The target is an Hpt domain-containing protein from Tateyamaria.

Target sequence: MAIDHDALKKLLDIVGGDPEDLAEFIEDFIEIAPNLVAEMRDGSSAADWEKVRIAAHTLKSNAKDLGAPDLSELSKALEDQCKTGNTAESVVLIDQIAAQTTAATAGLSEIDPATL

Starting antibody Fv, numbered sequentially along each chain: VH: DVQLQESGPSLVKPSQTLSLTCSVTGDSVAENDWSWIRKFPGNRLEYMGYVDSEGETYYNPSLKSRISITRDTSKNQYYLDLNSVTTEDTATYYCANGDLEYWGQGTLVTVSA VL: DIVLTQSPATLSVTPGNSVSLSCRASQSVWRFLHWYQQKSHESPRLLIKFAKFLESGIPSRFSGSGSGTDFTLSINSVETEDFGMYFCQQSFMLPLTFGGGTKLEIK

Predicted starting complex, target first:
């Protein structure tokens, strides 16, 4: 999975141009993203689709900003399933999101914000 | 400069629908997310919901059966409808962008018989 | 819903002194905590985003700190224009929620 460096450069500008501040956002995402996937799994198991929708929405936005567009697109698809009640495929989609979360966090952990 | 301006009636009777318009200049309603927030007497703020750039909505569960947010991209406006109002819906209503960075001036809506 | 608890409810200060305002979340919001100022008859004004990043145009006497559940807004050398209401707001989880506010008033 390729990390979108242009998205990271935009985020660097938003946080005031300090690579250490961007590194903090990256570290936060690496910690948060697996927790959002856990929320999706918990909500799906309990048929609490509003919980799943909210977690998917949060991951969609954060993944886009942190340069993981494929993860963002998968998260949007799950959010849309929850909105329409078309949740029969949700377990499969959550598994795909979990895999892309692992790939995105690994890719982000390799990024040196000072080199952007 | 992004500017938002609320408009609509200042007085609504119980059981009626409260309808407000937000007019946006300096940004495109079609390309961004737009929110409604209200502030009750006593300084309590409540996030009501949003409409996103694809026209999809989120509504606070506290309002889900009564709220509708829509938009008209040709007029660069978006709207709040709140059905079946009671005196507890008396508040100042604000429109804002999705990041809650730019807010309208707010409009006081009083629900009274 | 994530509950944000602000303290104190009212803070009286002599201009020139420094103050700190507290916001505590009922569960972790990571760094997704923002601070607003609202003066009488005005709309909320964003001061601090993501716990510590000063919004463009906001005086440097404002600063923010914290993460997770405990957050602080600090105003160094309060000026008369700073009196008003201060709200925290979390953006980690829908619905977005606000704290109950701290009123900053002249002593």
């Amino acid at each position: 999975m390729a990390i979108d460096h242009d998205a990271l450069k935009k985020l660097l500008d938003i946080v005031g141009g300090d690579p250490e501040d961007l590194a903090e956002f990256i570290e936060d995402f690496i910690e948060i993203a697996p927790n959002l996937v856990a929320e999706m799994r918990d909500g799906s198991s309990a048929a609490d689709w509003e919980k799943v929708r909210i977690a998917a929405h949060t991951l969609k936005s954060n993944a886009k900003d942190l340069g993981a567009p494929d993860l963002s697109e998968l998260s949007k698809a799950l959010e849309d399933q929850c909105k329409t009640g078309n949740t029969a495929e949700s377990v499969v989609l959550i598994d795909q999101i979990a895999a892309q979360t692992t790939a995105a966090t690994a890719g982000l952990s390799e990024i040196d914000p000072a080199t952007l | 400069d992004v500017q938002l301006q609320e408009s609509g009636p200042s007085l609504v009777k119980p059981s009626q629908t409260l309808s407000l318009t937000c007019s946006v200049t300096g940004d495109s309603v079609a390309e961004n997310d737009w929110s409604w927030i209200r502030k009750f007497p006593g300084n309590r703020l409540e996030y009501m919901g949003y409409v996103d750039s694809e026209g999809e909505t989120y509504y606070n569960p506290s309002l889900k059966s009564r709220i509708s947010i829509t938009r008209d991209t040709s007029k660069n406006q978006y709207y709040l409808d709140l059905n079946s109002v009671t005196t507890e819906d008396t508040a100042t209503y604000y429109c804002a962008n999705g990041d809650l960075e730019y807010w309208g001036q707010g409009t006081l809506v009083t629900v009274s018989a | 819903d994530i509950v944000l608890t602000q303290s104190p409810a009212t803070l009286s200060v002599t201009p020139g002194n420094s103050v700190s305002l507290s916001c505590r979340a009922s569960q972790s919001v990571w760094r997704f905590l923002h601070w607003y100022q609202q003066k009488s008859h005005e709309s909320p004004r964003l001061l601090i985003k993501f716990a510590k990043f000063l919004e463009s145009g906001i005086p440097s006497r404002f600063s923010g700190s914290g993460s997770g559940t405990d957050f602080t807004l600090s105003i160094n050398s309060v000026e008369t224009e700073d009196f008003g209401m201060y709200f925290c707001q979390q953006s980690f989880m829908l619905p977005l929620t606000f704290g109950g506010g701290t009123k900053l008033e002249i002593k």

All structures and effects are computed rather than measured, each effect coming from a comparison of predicted interfaces.

## Mutant 1

H:T57Q + L:W30R ranks lower than the starting design, which remains the parent sequence. (H: and L: mark the binder's heavy and light chains; target residues have no prefix.) In the parent, H:T57 in CDR-H2 makes a backbone hydrogen bond with R53, and L:W30 in CDR-L1 lies against E31 and I32. The mutant has no reliably predicted binding mode, so its contacts cannot be compared. Arginine may cover the nonpolar I32 less well than tryptophan does, but either replacement could be responsible.

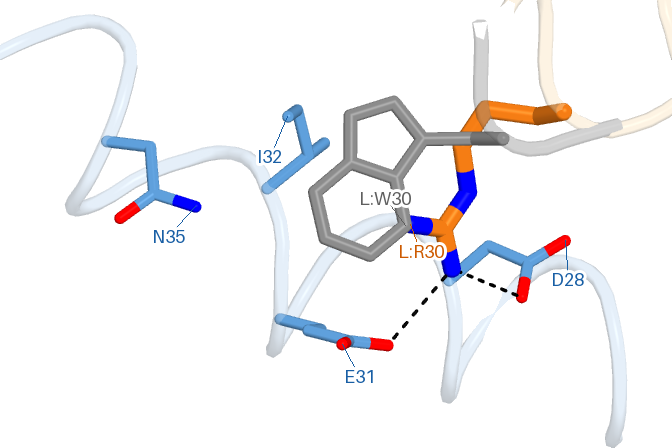
L:W30R is shown near D28, E31, I32 and N35, with the old side chain gray, the new one orange and target residues blue. In every panel, a dashed line is a polar contact in that particular model; only those that persist from model to model count as bonds in the text.

## Mutant 2

With L:L94I, predicted affinity rises sharply, and the mutant becomes the parent sequence. This CDR-L3 position rests against I54 and H57 both before and after the replacement. The new contacts appear in CDR-H2: H:D52 forms a salt bridge with K76, H:E56 forms one with K83, and H:T57 gains a backbone hydrogen bond to K83.

Isoleucine is the same size as leucine but branches closer to the backbone. Its shape may seat the Fv a little differently, bringing the acidic heavy-chain loop within reach of the target's lysines.

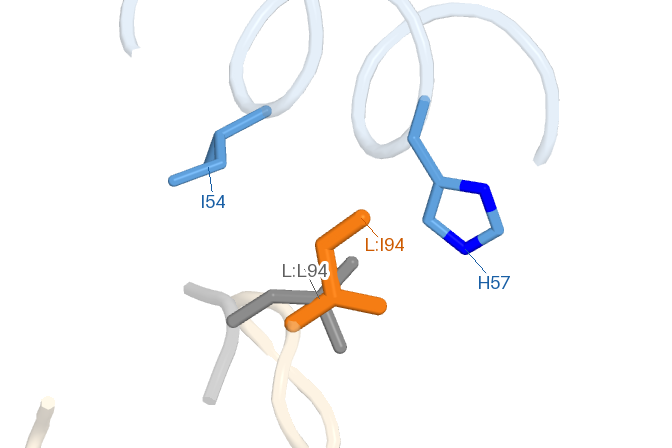
L:L94I is shown beside target residues I54 and H57.

## Mutant 3

H:E31R + L:M93Q + L:I94L underperforms the parent sequence in silico and is set aside. Position H:31 in CDR-H1 makes no lasting target contact with either charge. L:Q93 lies against I54 as the methionine does, while the restored L:L94 keeps H57 but loses I54. Elsewhere, L:F50 gains contact with I14. Given mutant 2, the return to leucine is a likely contributor, although the other replacements may also matter.

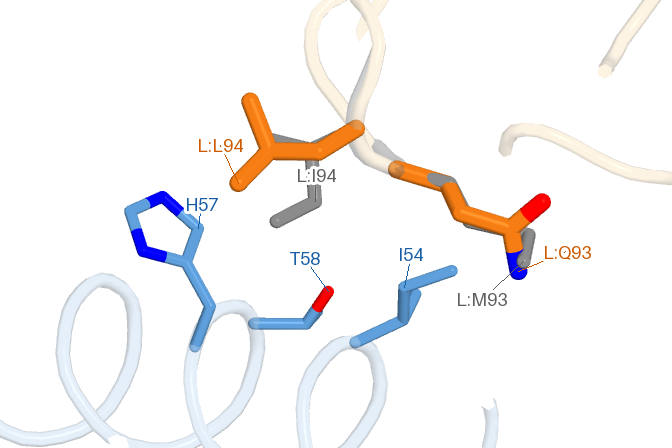
L:I94L + L:M93Q is shown with target residues I54, H57 and T58.

## Mutant 4

Predicted affinity falls steeply with H:Y50H + L:W30R, and the parent sequence is retained. In the parent, H:Y50 in CDR-H2 presses against H57 and hydrogen bonds to H57 and E79, while L:W30 covers E31 and I32. The mutant cannot be placed on the target with confidence. Histidine lacks the reach of tyrosine, and arginine lacks the broad ring face of tryptophan, so both sites may suffer.

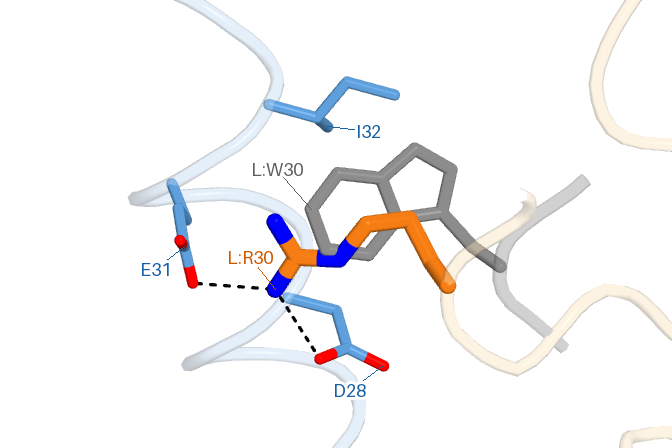
L:W30R is shown near target residues D28, E31 and I32.

## Mutant 5

L:F50L ranks lower than the parent sequence and is not kept. Both side chains at this CDR-L2 position contact F25, but the nearby L:K52 loses its salt bridge with E24 in the mutant. Hydrophobic character alone thus seems insufficient. The phenyl ring probably fits F25 better and may help hold the loop where its lysine can reach E24.

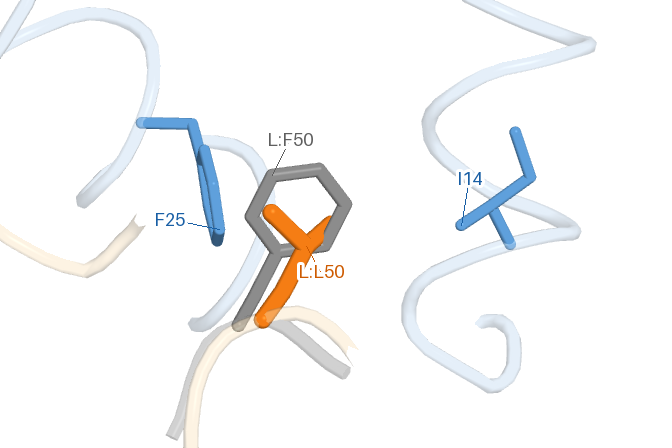
L:F50L is shown beside target residues I14 and F25.

## Mutant 6

H:E54Q + L:F50V + L:I94L ranks far lower, leaving the parent sequence in place. In the parent, H:E54 pairs with K76, L:F50 meets F25, and L:I94 sits against I54 and H57. No dependable model of the mutant complex emerges. Glutamine removes the charge needed for a salt bridge, valine shrinks the partner of F25, and leucine undoes an earlier gain. Each is a plausible cost, but their shares cannot be separated.

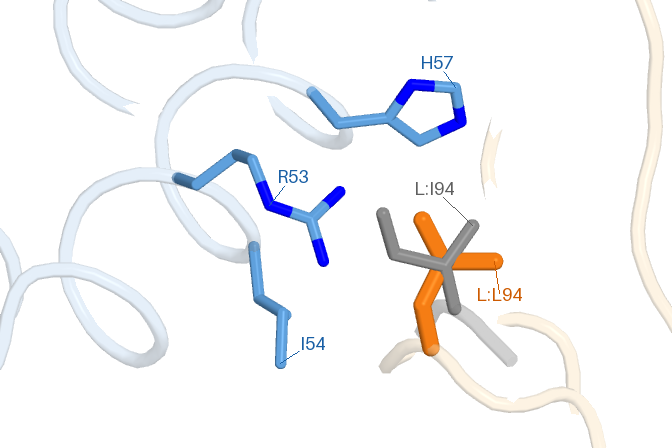
L:I94L is shown with target residues R53, I54 and H57.

## Mutant 7

With H:Y58I alone, predicted affinity falls sharply, and the replacement is dropped. The parent's tyrosine in CDR-H2 only grazes R53, yet the mutant has no well-defined position on the target. So slight a contact does not explain so large an effect. One possibility is that a branched, wholly nonpolar side chain suits neither this loop nor the charged surface opposite it.

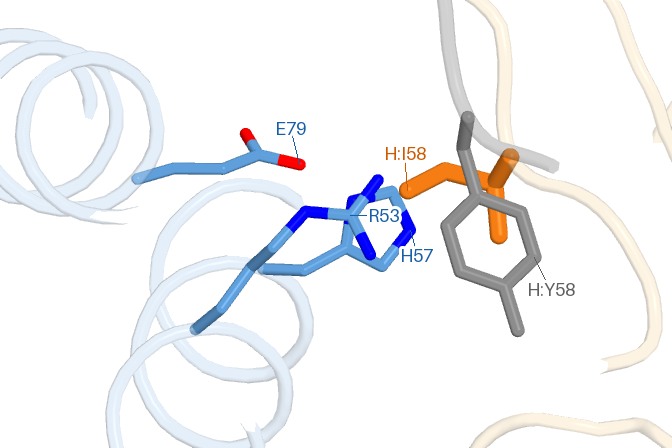
H:Y58I is shown near target residues R53, H57 and E79.

## Mutant 8

H:D52N + H:Y58R + L:F50W greatly underperforms in silico, so the parent sequence stands. In the parent, H:D52 forms a salt bridge with K76, H:Y58 brushes R53, and L:F50 contacts F25. The mutant's placement is too uncertain to reveal new contacts. Asparagine gives up a charge pair, arginine may repel R53, and tryptophan may be too bulky beside F25, but none of these explanations is tested alone.

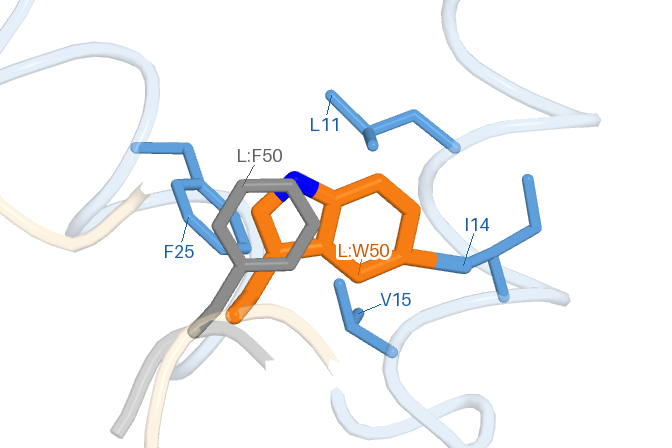
L:F50W is shown with target residues L11, I14, V15 and F25.

## Mutant 9

H:Y58D + L:W30Y outperforms the parent sequence in silico by a wide margin and takes its place. H:D58 turns a marginal contact with R53 into a salt bridge, although it also lies near the like-charged E79. L:Y30 preserves the packing against E31 and I32 and adds a hydrogen bond to N35.

The heavy chain meanwhile loses the hydrogen bond from H:Y50 to H57 and the salt bridges from H:D52 to K76 and H:E56 to K83. The new polar pairings appear to outweigh these losses, though the gain cannot be assigned to either replacement alone.

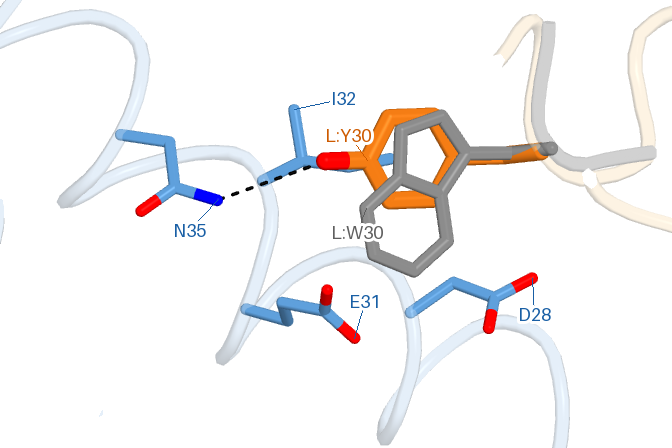
L:W30Y is shown beside target residues D28, E31, I32 and N35.

## Mutant 10

H:E56D leaves predicted affinity about the same, and the parent sequence is kept. The glutamate in CDR-H2 makes only glancing contact with K83. The shorter aspartate forms a salt bridge with K76 but also comes close to D80. Attraction and repulsion may roughly cancel, as often happens on a surface of mixed charge.

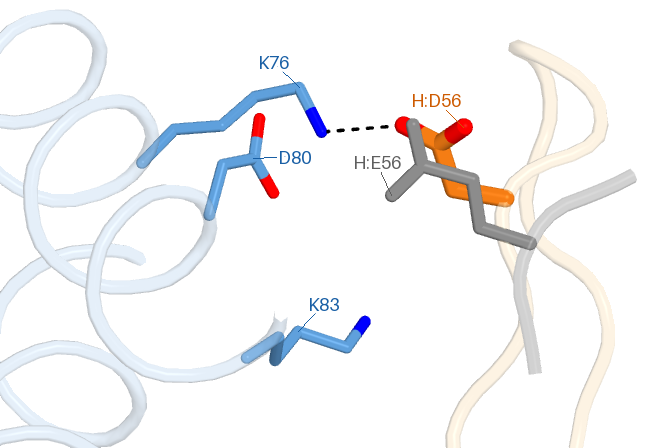
H:E56D is shown near target residues K76, D80 and K83.

## Mutant 11

L:F92Y ranks about level with the parent sequence and is not carried forward. Either aromatic residue at this CDR-L3 position lies against I32 and T58 and makes a backbone hydrogen bond with T58. The shared ring appears to supply the useful packing, while the added hydroxyl finds no partner on the target.

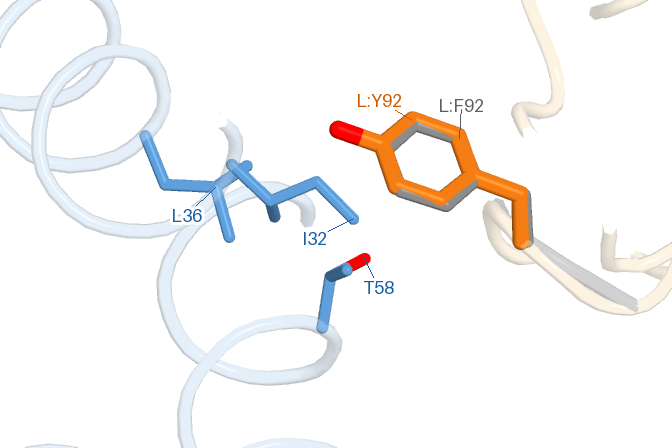
L:F92Y is shown with target residues I32, L36 and T58.

## Mutant 12

H:E56D + H:D99A performs much like the parent sequence in silico, and neither replacement is adopted. Position H:56 exchanges a faint contact with K83 for a faint one with K76. The salt bridge seen in mutant 10 does not recur, which suggests that it is marginal. Position H:99 in CDR-H3 has no persistent target contact as aspartate or alanine, consistent with the neutral result.

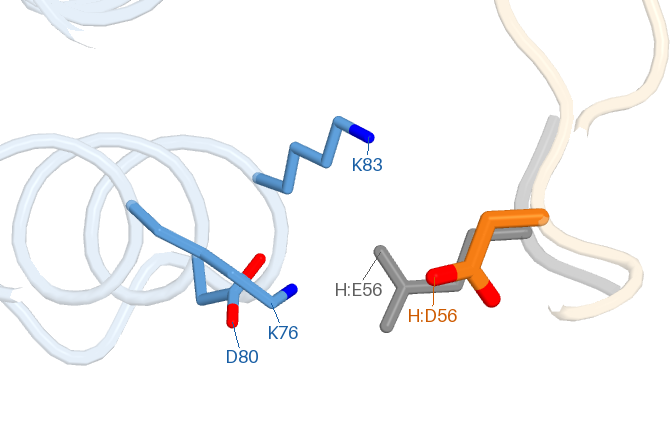
H:E56D is shown beside target residues K76, D80 and K83.

## Mutant 13

H:E54D + L:Y30N ranks far lower than the parent sequence and is discarded. H:D54 preserves the salt bridge with K76. L:N30 still touches I32 but loses the tyrosine's packing against E31 and its hydrogen bond to N35. Elsewhere, L:R31 shifts its packing from E24 to F25, L:F32 settles against N62, and H:D52 regains its salt bridge with K76.

These gains do not compensate. Loss of the ring at L:30 is the more evident suspect, although the shorter acid at H:54 may contribute.

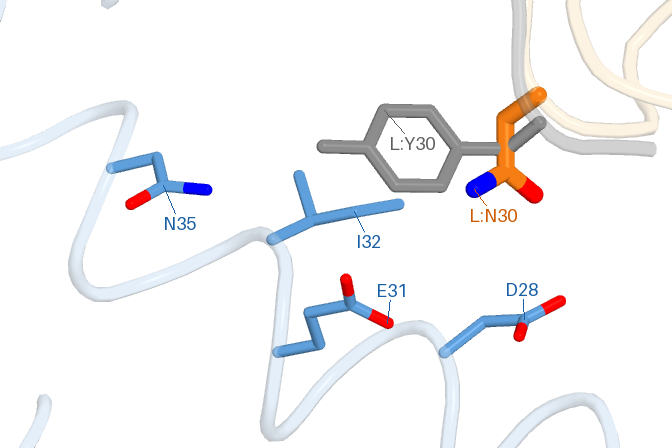
L:Y30N is shown near target residues D28, E31, I32 and N35.

## Mutant 14

With L:F32H, predicted affinity is essentially unchanged, and the parent sequence stays. Phenylalanine at this CDR-L1 position only skims I32 and N62, and histidine skims N62 alone. L:Y30 gains packing against D28 and L:R31 against F25, while the hydrogen bond from L:Y30 to N35 and the backbone bond between L:F92 and T58 disappear. The exchange seems to be an even one.

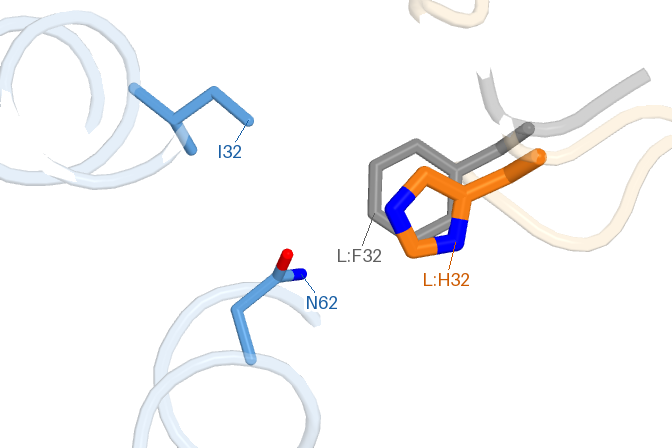
L:F32H is shown with target residues I32 and N62.

## Mutant 15

Predicted affinity falls with L:Y30F + L:F92L, so the parent sequence is retained. L:F30 lies against D28, E31 and I32 but has no hydroxyl to bond with N35. L:L92 keeps the packing and backbone hydrogen bond with T58 but no longer reaches I32, while L:M93 gains contact with T58. The missing hydroxyl, the reduced cover of I32 or both could account for the decline.

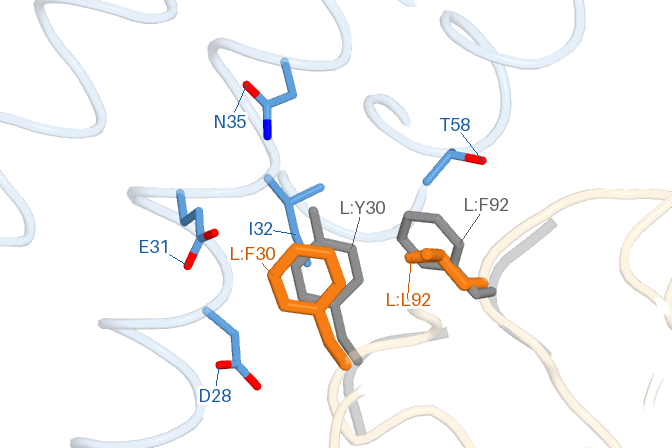
L:Y30F + L:F92L is shown with target residues D28, E31, I32, N35 and T58.

## Mutant 16

L:F32Y + L:K49I + L:A51G ranks higher and becomes the parent sequence. Where L:F32 only skims the target, L:Y32 rests against F25 and hydrogen bonds to N62. Framework position L:49 scarcely reaches I14 as either residue, and L:51 in CDR-L2 makes no stable contact before or after.

Nearby, L:Y30 gains packing against D28 and a hydrogen bond to E31, and L:R31 gains contact with F25, although L:F92 loses its backbone bond with T58. The new tyrosine offers the most direct explanation, but the other replacements could help by adjusting the loops.

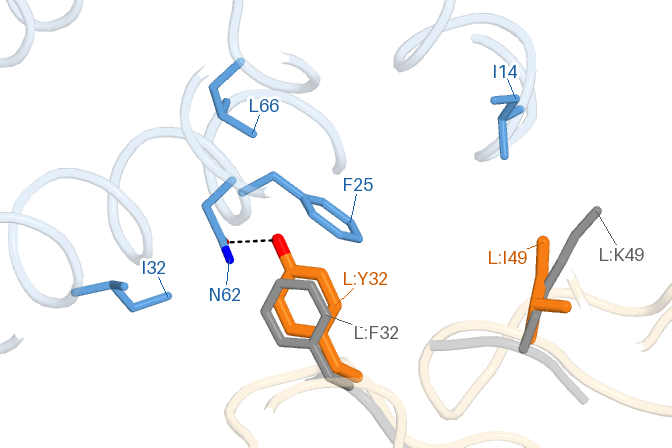
L:F32Y + L:K49I is shown with target residues I14, F25, I32, N62 and L66.

## Mutant 17

L:Y32R + L:F92N underperforms heavily in silico, and the parent sequence is unchanged. L:R32 keeps a hydrogen bond to N62 and adds a salt bridge with D65, but gives up F25. L:N92 makes a backbone hydrogen bond with T58 but loses the packing against I32 and T58. In addition, L:Y30 loses its packing and hydrogen bond with E31, while L:F50 gains contact with I14. The added contacts apparently cannot make up for the lost aromatic packing.

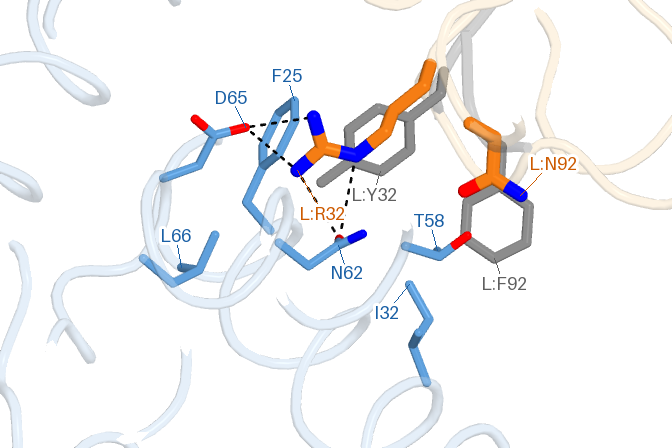
L:Y32R + L:F92N is shown with target residues F25, I32, T58, N62, D65 and L66.

## The resulting design

The best design overall is mutant 16, which carries H:Y58D + L:W30Y + L:F32Y + L:K49I + L:A51G + L:L94I. It ranks far higher than the starting design, and its interface is predicted with confidence.

Final sequence: VH: DVQLQESGPSLVKPSQTLSLTCSVTGDSVAENDWSWIRKFPGNRLEYMGYVDSEGETDYNPSLKSRISITRDTSKNQYYLDLNSVTTEDTATYYCANGDLEYWGQGTLVTVSA VL: DIVLTQSPATLSVTPGNSVSLSCRASQSVYRYLHWYQQKSHESPRLLIIFGKFLESGIPSRFSGSGSGTDFTLSINSVETEDFGMYFCQQSFMIPLTFGGGTKLEIK

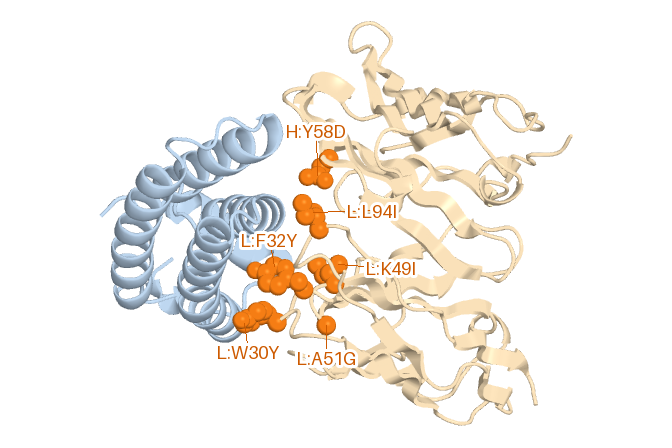
The whole final complex is shown with the target pale blue, the binder pale orange and side chains that differ from the start as orange spheres.

## What the predictions favor

The predictions favor light-chain aromatic rings against the target's helices. L:Y32, L:F50 and L:F53 gather around F25, with L:F53 also reaching V15 and D21, while L:Y30 and L:F92 cover I32. Tyrosine appears useful where it can also hydrogen bond, to E31 or N35 from L:30 and to N62 from L:32. At L:92, phenylalanine and tyrosine serve about equally. The patch formed by I54 and H57 takes H:Y50, L:M93 and L:I94, with isoleucine strongly preferred to leucine at L:94.

Around this packing, the favored design matches the target's charges. L:R31 and L:K52 face the acidic stretch of D21, E24 and D28, while H:E54 and H:D58 pair with K76 and R53, respectively. Either acid is tolerated at H:56.

The clearest replacements to avoid, each tested alone, are leucine at L:50 and isoleucine at H:58. Evidence from combined replacements also weighs against arginine or asparagine at L:30 and against removing the ring at L:92. Extra salt bridges do not by themselves raise predicted affinity, and the favored designs make them while keeping the aromatic cover of F25 and I32 intact.